# Editing a nanobody against a bacterial acetyltransferase

The surface this nanobody covered was a patchwork of helix, strands and loops, where exposed aromatic rings lay among acidic and basic side chains. It belongs to the ribosomal protein bS18-alanine N-acetyltransferase from Pseudomonadota. All structures and binding effects described here were computed, and none has been tested by experiment.

Target sequence: MSAPQRSPASVRQRGGAAAPGHGLRLRPMTAADLDAVIEIEHAAYGFPWTRGNFVDSLAAGHRGELLVHANGSVIGYCLAMRGVDEMHLLNLTVAPRHQRQGHACRLLDALERHCRALGIGRIWLEVRMSNAGARRLYLRRGFVETGLRRGYYPAGAAGREDALVMQLELPAGRSDAPSDALDR

Starting nanobody: QVQLVETGGGLVQAGGSLRLSCAASGRGFRMYAMAWFRQAPGTEREFVALIDYQGYPEYADSVKGRFVISRDNDKNMAYLQMNSLKSEDTAIYYCGAGNPFGGYDGRPVSEYQYWGQGTQVTVSS

Structure prediction before any mutation:
Amino acid sequence: MSAPQRSPASVRQRGGAAAPGHGLRLRPMTAADLDAVIEIEHAAYGFPWTRGNFVDSLAAGHRGELLVHANGSVIGYCLAMRGVDEMHLLNLTVAPRHQRQGHACRLLDALERHCRALGIGRIWLEVRMSNAGARRLYLRRGFVETGLRRGYYPAGAAGREDALVMQLELPAGRSDAPSDALDR
Amino acid sequence: QVQLVETGGGLVQAGGSLRLSCAASGRGFRMYAMAWFRQAPGTEREFVALIDYQGYPEYADSVKGRFVISRDNDKNMAYLQMNSLKSEDTAIYYCGAGNPFGGYDGRPVSEYQYWGQGTQVTVSS
């Protein structure tokens, strides 16, 4: 039985910064989006999240964000949960037919902007050791490897797969308030 | 918002076992880390065990090999099976729910936003 325990899934990006998104919009995920999201999730992964995971993520107040084409179709999505001073990237997914077009970077840019607006200084994630595309993307974005969780992910009847733990430090941004990080 | 209620505490002889349960109400249980902390009189609340939203457990060194944390997402329950109990395990045990970070440090109390009322475990020698 596949478990609903996954880090951000495999994504493919052209190198460098994401191209400007003509006809693309970022907007919050809601329960009404879940039929489309689940279809993409099942197409993208051998061990997809269940509908229950998405429902519970939204109910827990996690940040769910969609990247949507002007014609209304969902291109990809990002789910993250805020903790104290850190953001845990739970799921970053681009539909297979839309990969290699910079969309994962657009979703990551939005998450980073949100973190900076909230004063959150670090994003962290788990990723399958076998997910070379996602690992390469995260390295190019400045994530660094910080740990390993042995046997974290299901890998079929014969075994389990390790998770690589990666973190991205976000530099302190300027504040509108006098509370600067200087006196922390 | 999540409410947590612990049950299963009581008096047990050293070497014995107890199973604590934490029932969660409210939505979002599958996506929280669940943890057990304990507090003996005159001490700070100390980390015992956590299980993250994916079911990966971590334990304080003092309980490794004796305690087992688990979760049942269909029932919105977390459990702490406590075996080979020692008098040093005597404490009020609290269930917490939250979003611990980094895979390395879900142990601070500040990582948990919701707490139960606690259940007393007393281990007699």

Residues are numbered sequentially along each chain, not by an antibody scheme. At the start, the nanobody's CDR1 loop lay around the target's helical Asp56, CDR2 faced its Arg149 and Tyr152, and CDR3 reached its Met81 and Trp124. Each variant was compared with the best design up to that point, called the parent sequence.

1. Arginine in place of Gln54, in CDR2, was predicted to be beneficial. Glutamine had hydrogen-bonded to the target's Tyr152. As the nanobody repositioned, arginine gave up that bond but lay against both Tyr152 and Tyr153, probably helped by its length and a flat, charged tip that suits aromatic rings. This variant became the parent sequence.

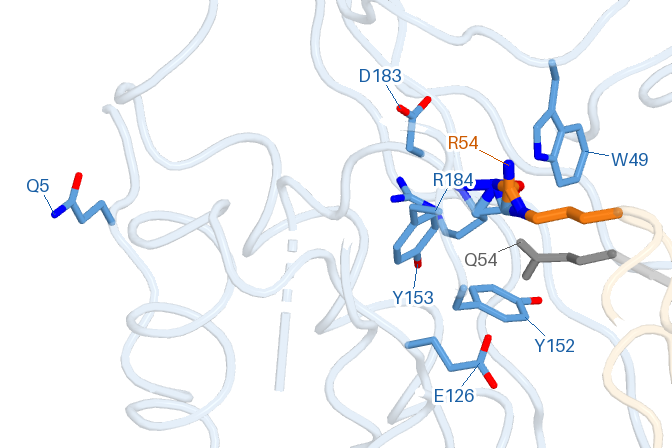
Arginine in place of Gln54 near Tyr152 and Tyr153, with the old side chain gray, the new one orange and target residues blue. Only one of the repeated predictions is pictured each time, with dashes for its possible hydrogen bonds; a bond that most other predictions lack is treated as absent in the text.

2. Glutamine in place of Glu58, also in CDR2, was predicted to be neutral. A salt bridge to the target's Arg149 dwindled to a glancing contact, suggesting that the charge pair had contributed little. Glu58 stayed.

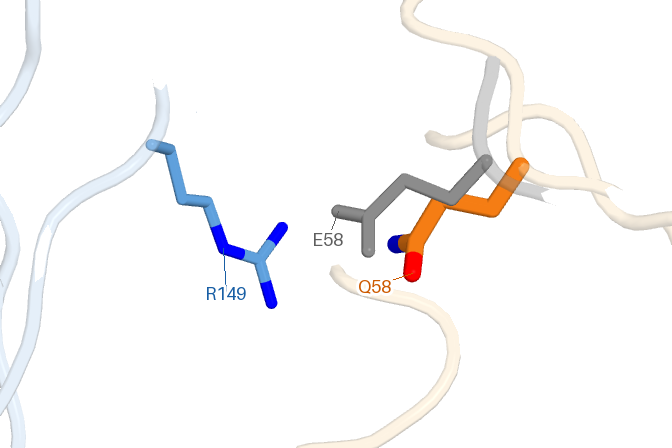
Glutamine in place of Glu58, with the target's Arg149.

3. With isoleucine in place of Met31 in CDR1 and tyrosine in place of Arg54, the variant was expected to be a much weaker binder. Flexible methionine had touched the target's Trp49, Asn53, Asp56, Ser57 and His62, a niche that branched isoleucine might fit poorly. However, the variant could not be placed reliably, and either edit could have been responsible. Both were dropped.

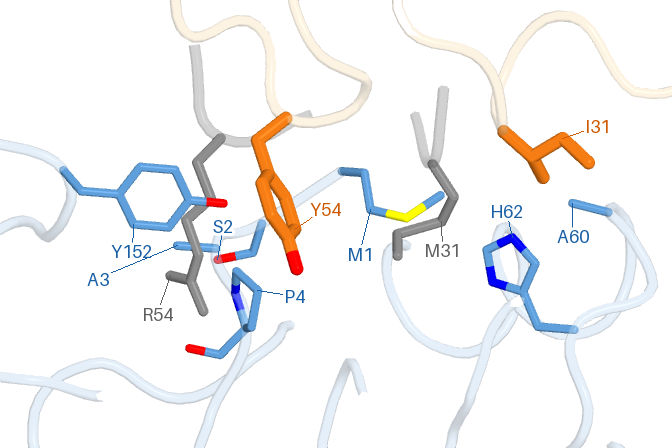
Tyrosine in place of Arg54 and isoleucine in place of Met31, with target residues including His62 and Tyr152.

4. Glutamate in place of Gly55 in CDR2, together with proline in place of Gly103 in CDR3, was computed to be favorable. Position 55 made no lasting contact before or after. Gly103 had only grazed the target's Arg149, whereas proline rested against its Trp124 and Gln167. That new contact may have outweighed losses elsewhere at the target's Leu90 and Tyr152, though neither edit was tested alone. Both entered the parent sequence.

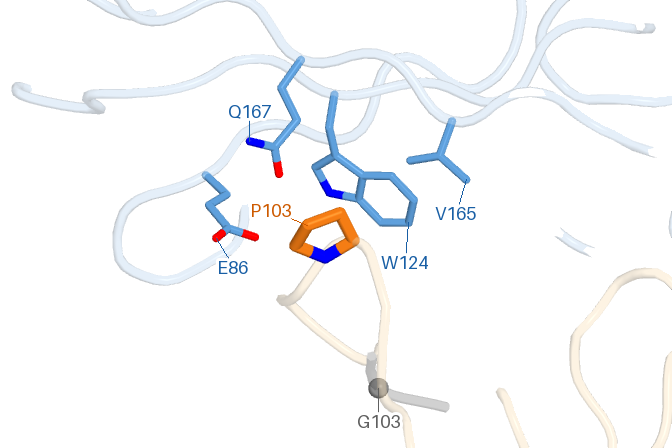
Proline in place of Gly103 near the target's Trp124 and Gln167, with the old binder laid onto the new pose.

5. Proline in place of Gly28 in CDR1 and aspartate in place of Asn99 in CDR3 were together predicted to be deleterious. Proline made firmer contact than glycine with the target's Asp56 and Ala59, aspartate still touched its Met81, and the nanobody's Gly102 gained a backbone hydrogen bond to Glu86. These contacts did not explain the decline, and the pair was discarded.

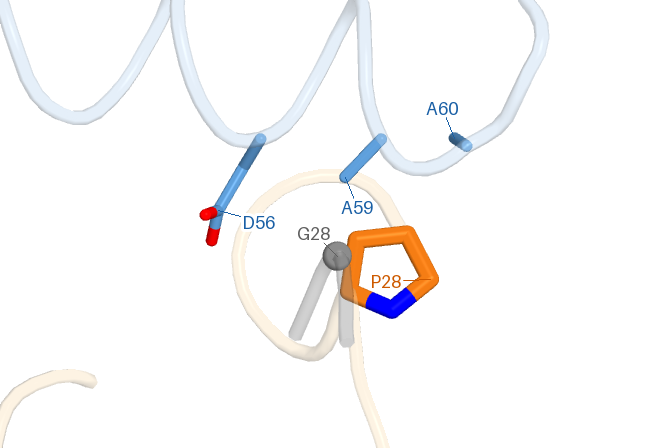
Proline in place of Gly28, beside the target's Asp56, Ala59 and Ala60.

6. Glycine in place of Tyr53, in CDR2, was computed to be highly unfavorable. The tyrosine ring had nestled against the target's Trp49 and Leu90, and without it no dependable binding arrangement emerged. Glycine presumably left that hydrophobic patch uncovered and loosened the loop. Tyr53 was retained.

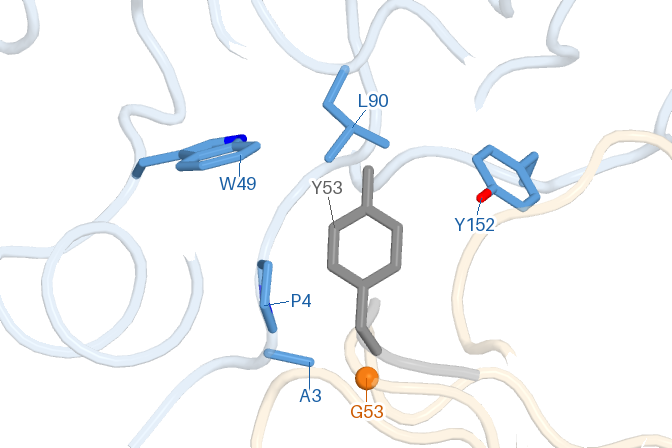
Glycine in place of Tyr53, with target residues including Trp49 and Leu90.

7. Phenylalanine in place of Arg54 was predicted to be strongly deleterious. Arginine had contacted the target's Tyr152, Tyr153 and Ser2 and hydrogen-bonded to its Met1 backbone. The variant's placement was uncertain, but this lone edit suggested that a ring could not substitute for a flexible, polar side chain here. Arg54 remained.

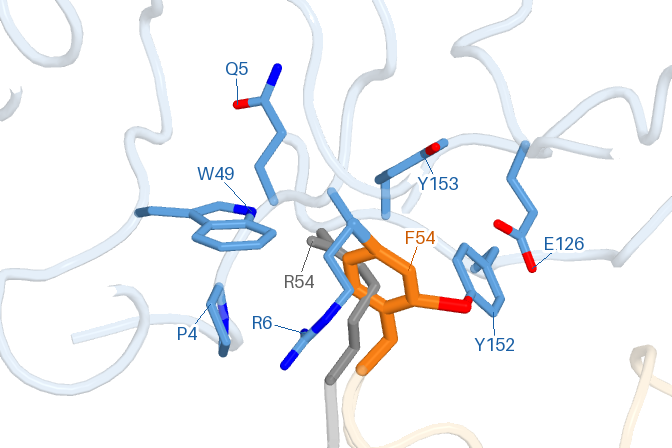
Phenylalanine in place of Arg54, with target residues including Tyr152 and Tyr153.

8. Alanine in place of Gly102, in CDR3, gave a variant expected to be a stronger binder. A faint touch on the target's Trp124 became a solid contact, plausibly thanks to the added methyl group. The nanobody also resettled, its Asn99 hydrogen-bonding to the target's His88 and its Phe101 meeting Glu86, although its Asp52 approached the like-charged Glu126. The alanine was carried forward.

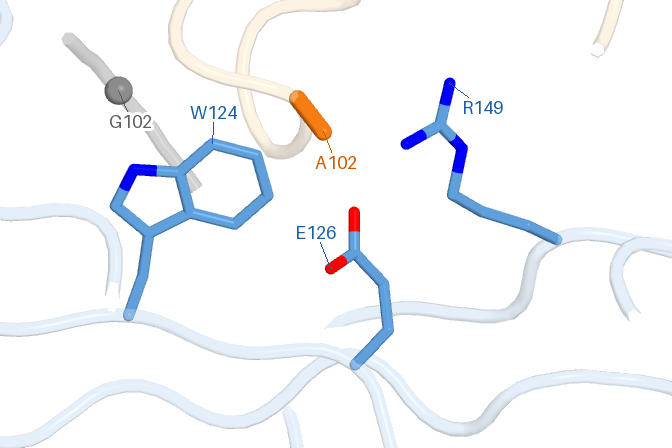
Alanine in place of Gly102 near the target's Trp124, Glu126 and Arg149, with the old binder laid onto the new pose.

9. Two CDR3 edits, alanine in place of Asn99 and proline in place of Phe101, were computed to be favorable. Alanine kept contact with the target's Met81 but lost the bond to His88. Proline only brushed the target's Glu86 and Trp124, which phenylalanine had covered along with Arg122. Smaller residues may have let the loop sit better, since the nanobody's Ala102 gained a backbone hydrogen bond to Glu86 and its Tyr53 gained contact with Trp49. Both edits were adopted.

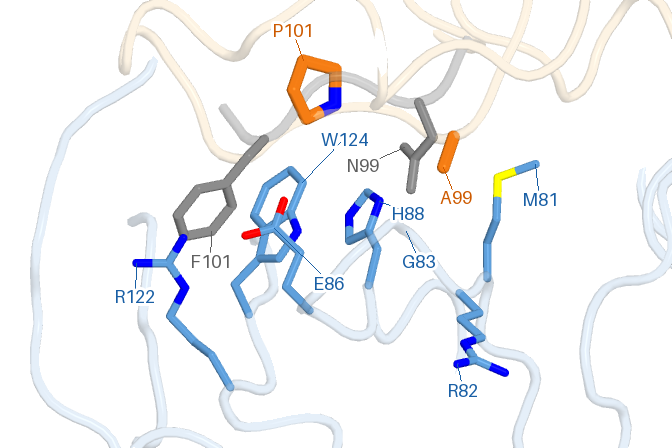
Alanine in place of Asn99 and proline in place of Phe101, with target residues including Met81, Glu86, His88 and Trp124.

10. Tyrosine in place of Arg30 in CDR1, with lysine in place of Pro100 in CDR3, was predicted to be strongly deleterious. Arginine had formed a salt bridge with the target's Asp56 and touched Gly52 and Asn53; tyrosine reached only Gly52. Lysine, where proline had made little contact, met the target's Met81 and paired with Glu86 as the nanobody moved. Losing the Asp56 bridge was a plausible but unisolated cause. Neither edit was kept.

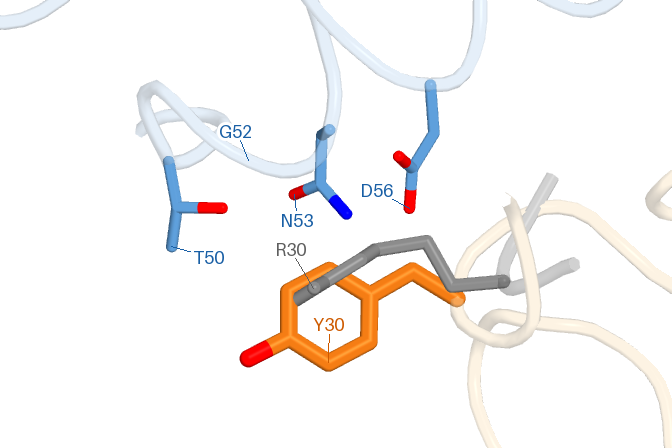
Tyrosine in place of Arg30, near the target's Gly52, Asn53 and Asp56.

11. Serine in place of Gly98, in CDR3, was computed to be highly unfavorable. Glycine had just skimmed the target's Met81, and serine found no regular partner. The effect seemed indirect: the nanobody reoriented, and despite new CDR3 contacts, its Asp52 and Glu58 both lost salt bridges to the target's Arg149. The parent sequence was unchanged.

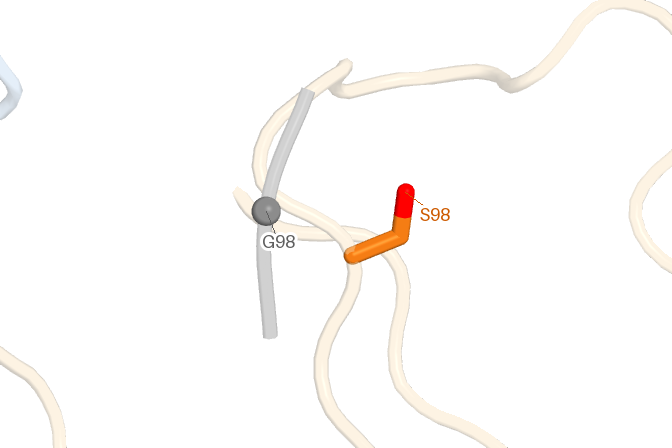
Serine in place of Gly98, with no target residue close enough to be drawn.

12. The next variant had threonine in place of Pro57 in CDR2 and, in CDR3, serine in place of Gly98, glutamate in place of Pro100 and arginine in place of Tyr104. It was expected to be a stronger binder. Thr57 and Ser98 made no consistent contact. Glu100, reaching further than proline, hydrogen-bonded to the target's His88 and lay against Trp124. Arg104, replacing an unengaged tyrosine, also met the target's Trp124 and formed a salt bridge with Glu86. In the altered arrangement, the nanobody's Ala102 made a backbone hydrogen bond to Arg149. No single edit could be credited, but serine's earlier cost apparently depended on context. All four joined the parent sequence.

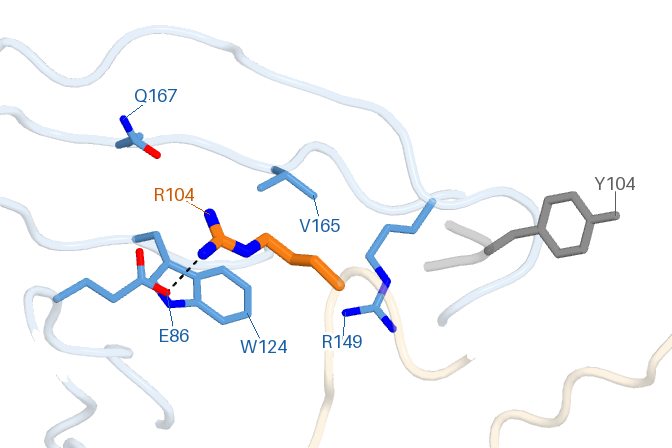
Arginine in place of Tyr104 near the target's Glu86 and Trp124, with the old binder laid onto the new pose.

13. Phenylalanine in place of Arg54 plus histidine in place of Ala102 was predicted to be strongly deleterious. Phenylalanine kept the target's tyrosine pair and added Arg6, Pro154 and Arg160. Histidine traded alanine's backbone bond to Arg149 for hydrogen bonds to the target's Glu126 and Tyr152. The larger footprint did not explain the result, though the nanobody's Tyr53 and Glu100 both lost their tryptophan contacts. The edits were set aside.

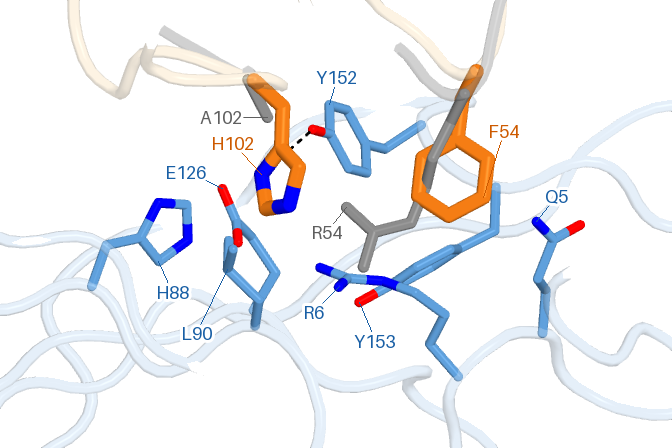
Phenylalanine in place of Arg54 and histidine in place of Ala102, with target residues including His88, Glu126, Tyr152 and Tyr153.

14. Valine in place of Arg30 and tyrosine in place of Arg54 yielded a variant expected to be a far weaker binder. Valine preserved a backbone hydrogen bond to the target's Asp56 but could not form the salt bridge. Tyrosine kept the target's Tyr152 and Tyr153 and added Pro154 and Arg160. Losing either positive charge may have mattered, and both arginines stayed.

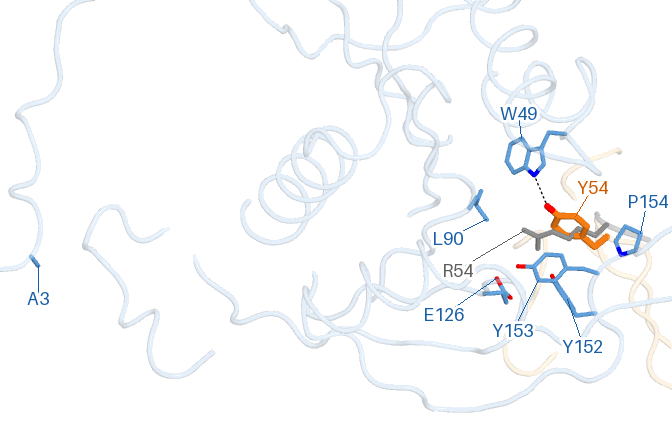
Tyrosine in place of Arg54, near the target's Tyr152, Tyr153 and Pro154.

15. Tyrosine in place of Phe29, lysine in place of Arg30, tryptophan in place of Asp52 and glutamine in place of Arg104 were collectively computed to be highly unfavorable. The original residues, spread over all three loops, had held the target's Asp56, Tyr152, Glu86 and Trp124. Bulky tryptophan might have crowded Tyr152, but without a trustworthy model the cause remained open. None was retained.

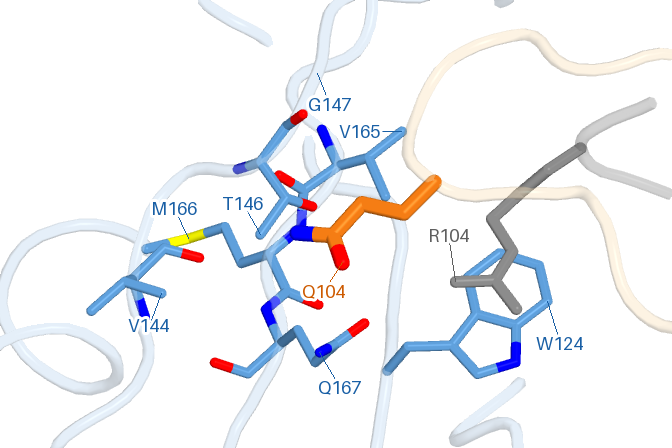
Glutamine in place of Arg104 near the target's Trp124, Val165 and Gln167, with the variant laid onto the earlier design's pose.

16. Lysine in place of Arg27 in CDR1, paired with leucine in place of Pro101, was predicted to be strongly deleterious. Lysine largely withdrew from the target's Ala59. Leucine touched the target's Met81 and Leu90, as proline had, but the nanobody's neighboring Glu100 no longer lay against His88 or Trp124. Proline's rigidity may have been holding that neighbor in place. Both edits were dropped.

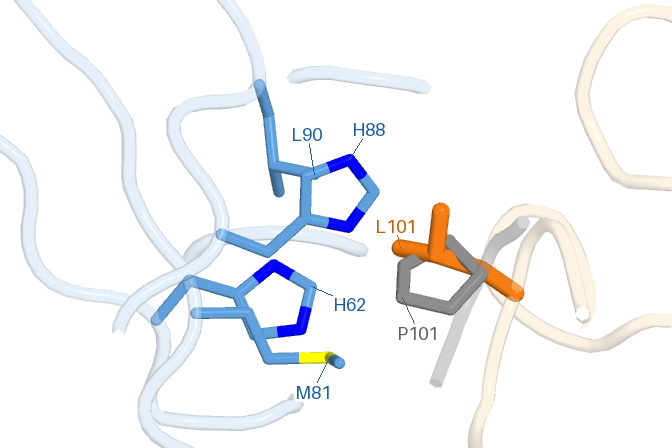
Leucine in place of Pro101, among the target's His62, Met81, His88 and Leu90.

17. Leucine in place of Arg104 was predicted to be neutral. The salt bridge to the target's Glu86 disappeared, while leucine kept Trp124 and added Arg149 and Val165. Nonpolar contact apparently made up for the charge pair. The parent sequence kept its arginine.

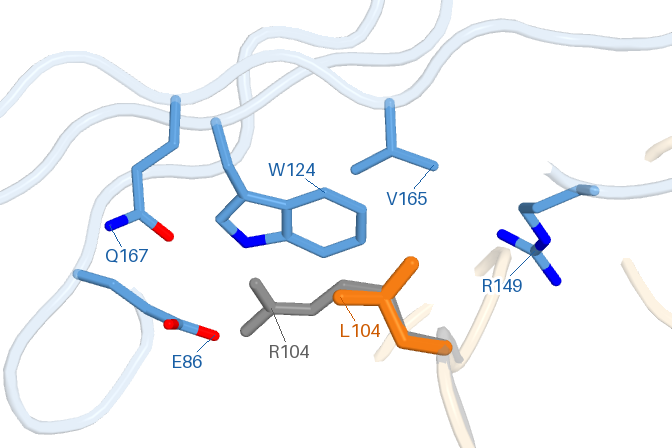
Leucine in place of Arg104, with target residues including Glu86, Trp124 and Val165.

The best design overall was variant 12, which had a confidently modeled interface and was expected to be a much stronger binder than the starting nanobody.

Final nanobody: QVQLVETGGGLVQAGGSLRLSCAASGRGFRMYAMAWFRQAPGTEREFVALIDYREYTEYADSVKGRFVISRDNDKNMAYLQMNSLKSEDTAIYYCGASAEPAPRDGRPVSEYQYWGQGTQVTVSS

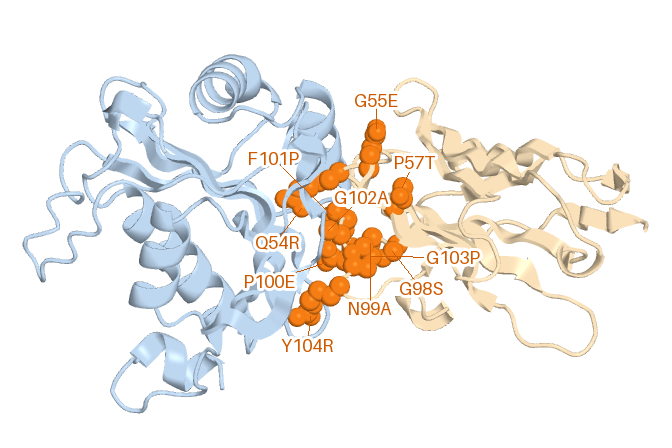
The final complex, with the target pale blue, the binder pale orange and side chains that differ from the start as orange spheres.

Against the target's helix, the predictions favored keeping the nanobody's Arg30 paired with Asp56 and its flexible Met31 beside Trp49 and His62, although neither was edited alone. In CDR2, they favored a tyrosine ring at 53 against the target's Trp49 and arginine at 54 along its Tyr152 and Tyr153, with the nanobody's small, polar Asp52 also bonding to Tyr152. The charge at nanobody position 58 appeared dispensable when tested.

In CDR3, the predictions favored a compact Pro101, Ala102 and Pro103, which covered the target's Met81 and Leu90 and offered backbone hydrogen bonds to its Arg149. The best design flanked these with glutamate at 100 for the target's His88 and arginine at 104 for its Trp124, where leucine served about as well. The edits to avoid were glycine at 53, aromatic rings at 54 and serine at 98 without accompanying changes. Every variant that replaced Arg30 was also predicted to bind far more weakly.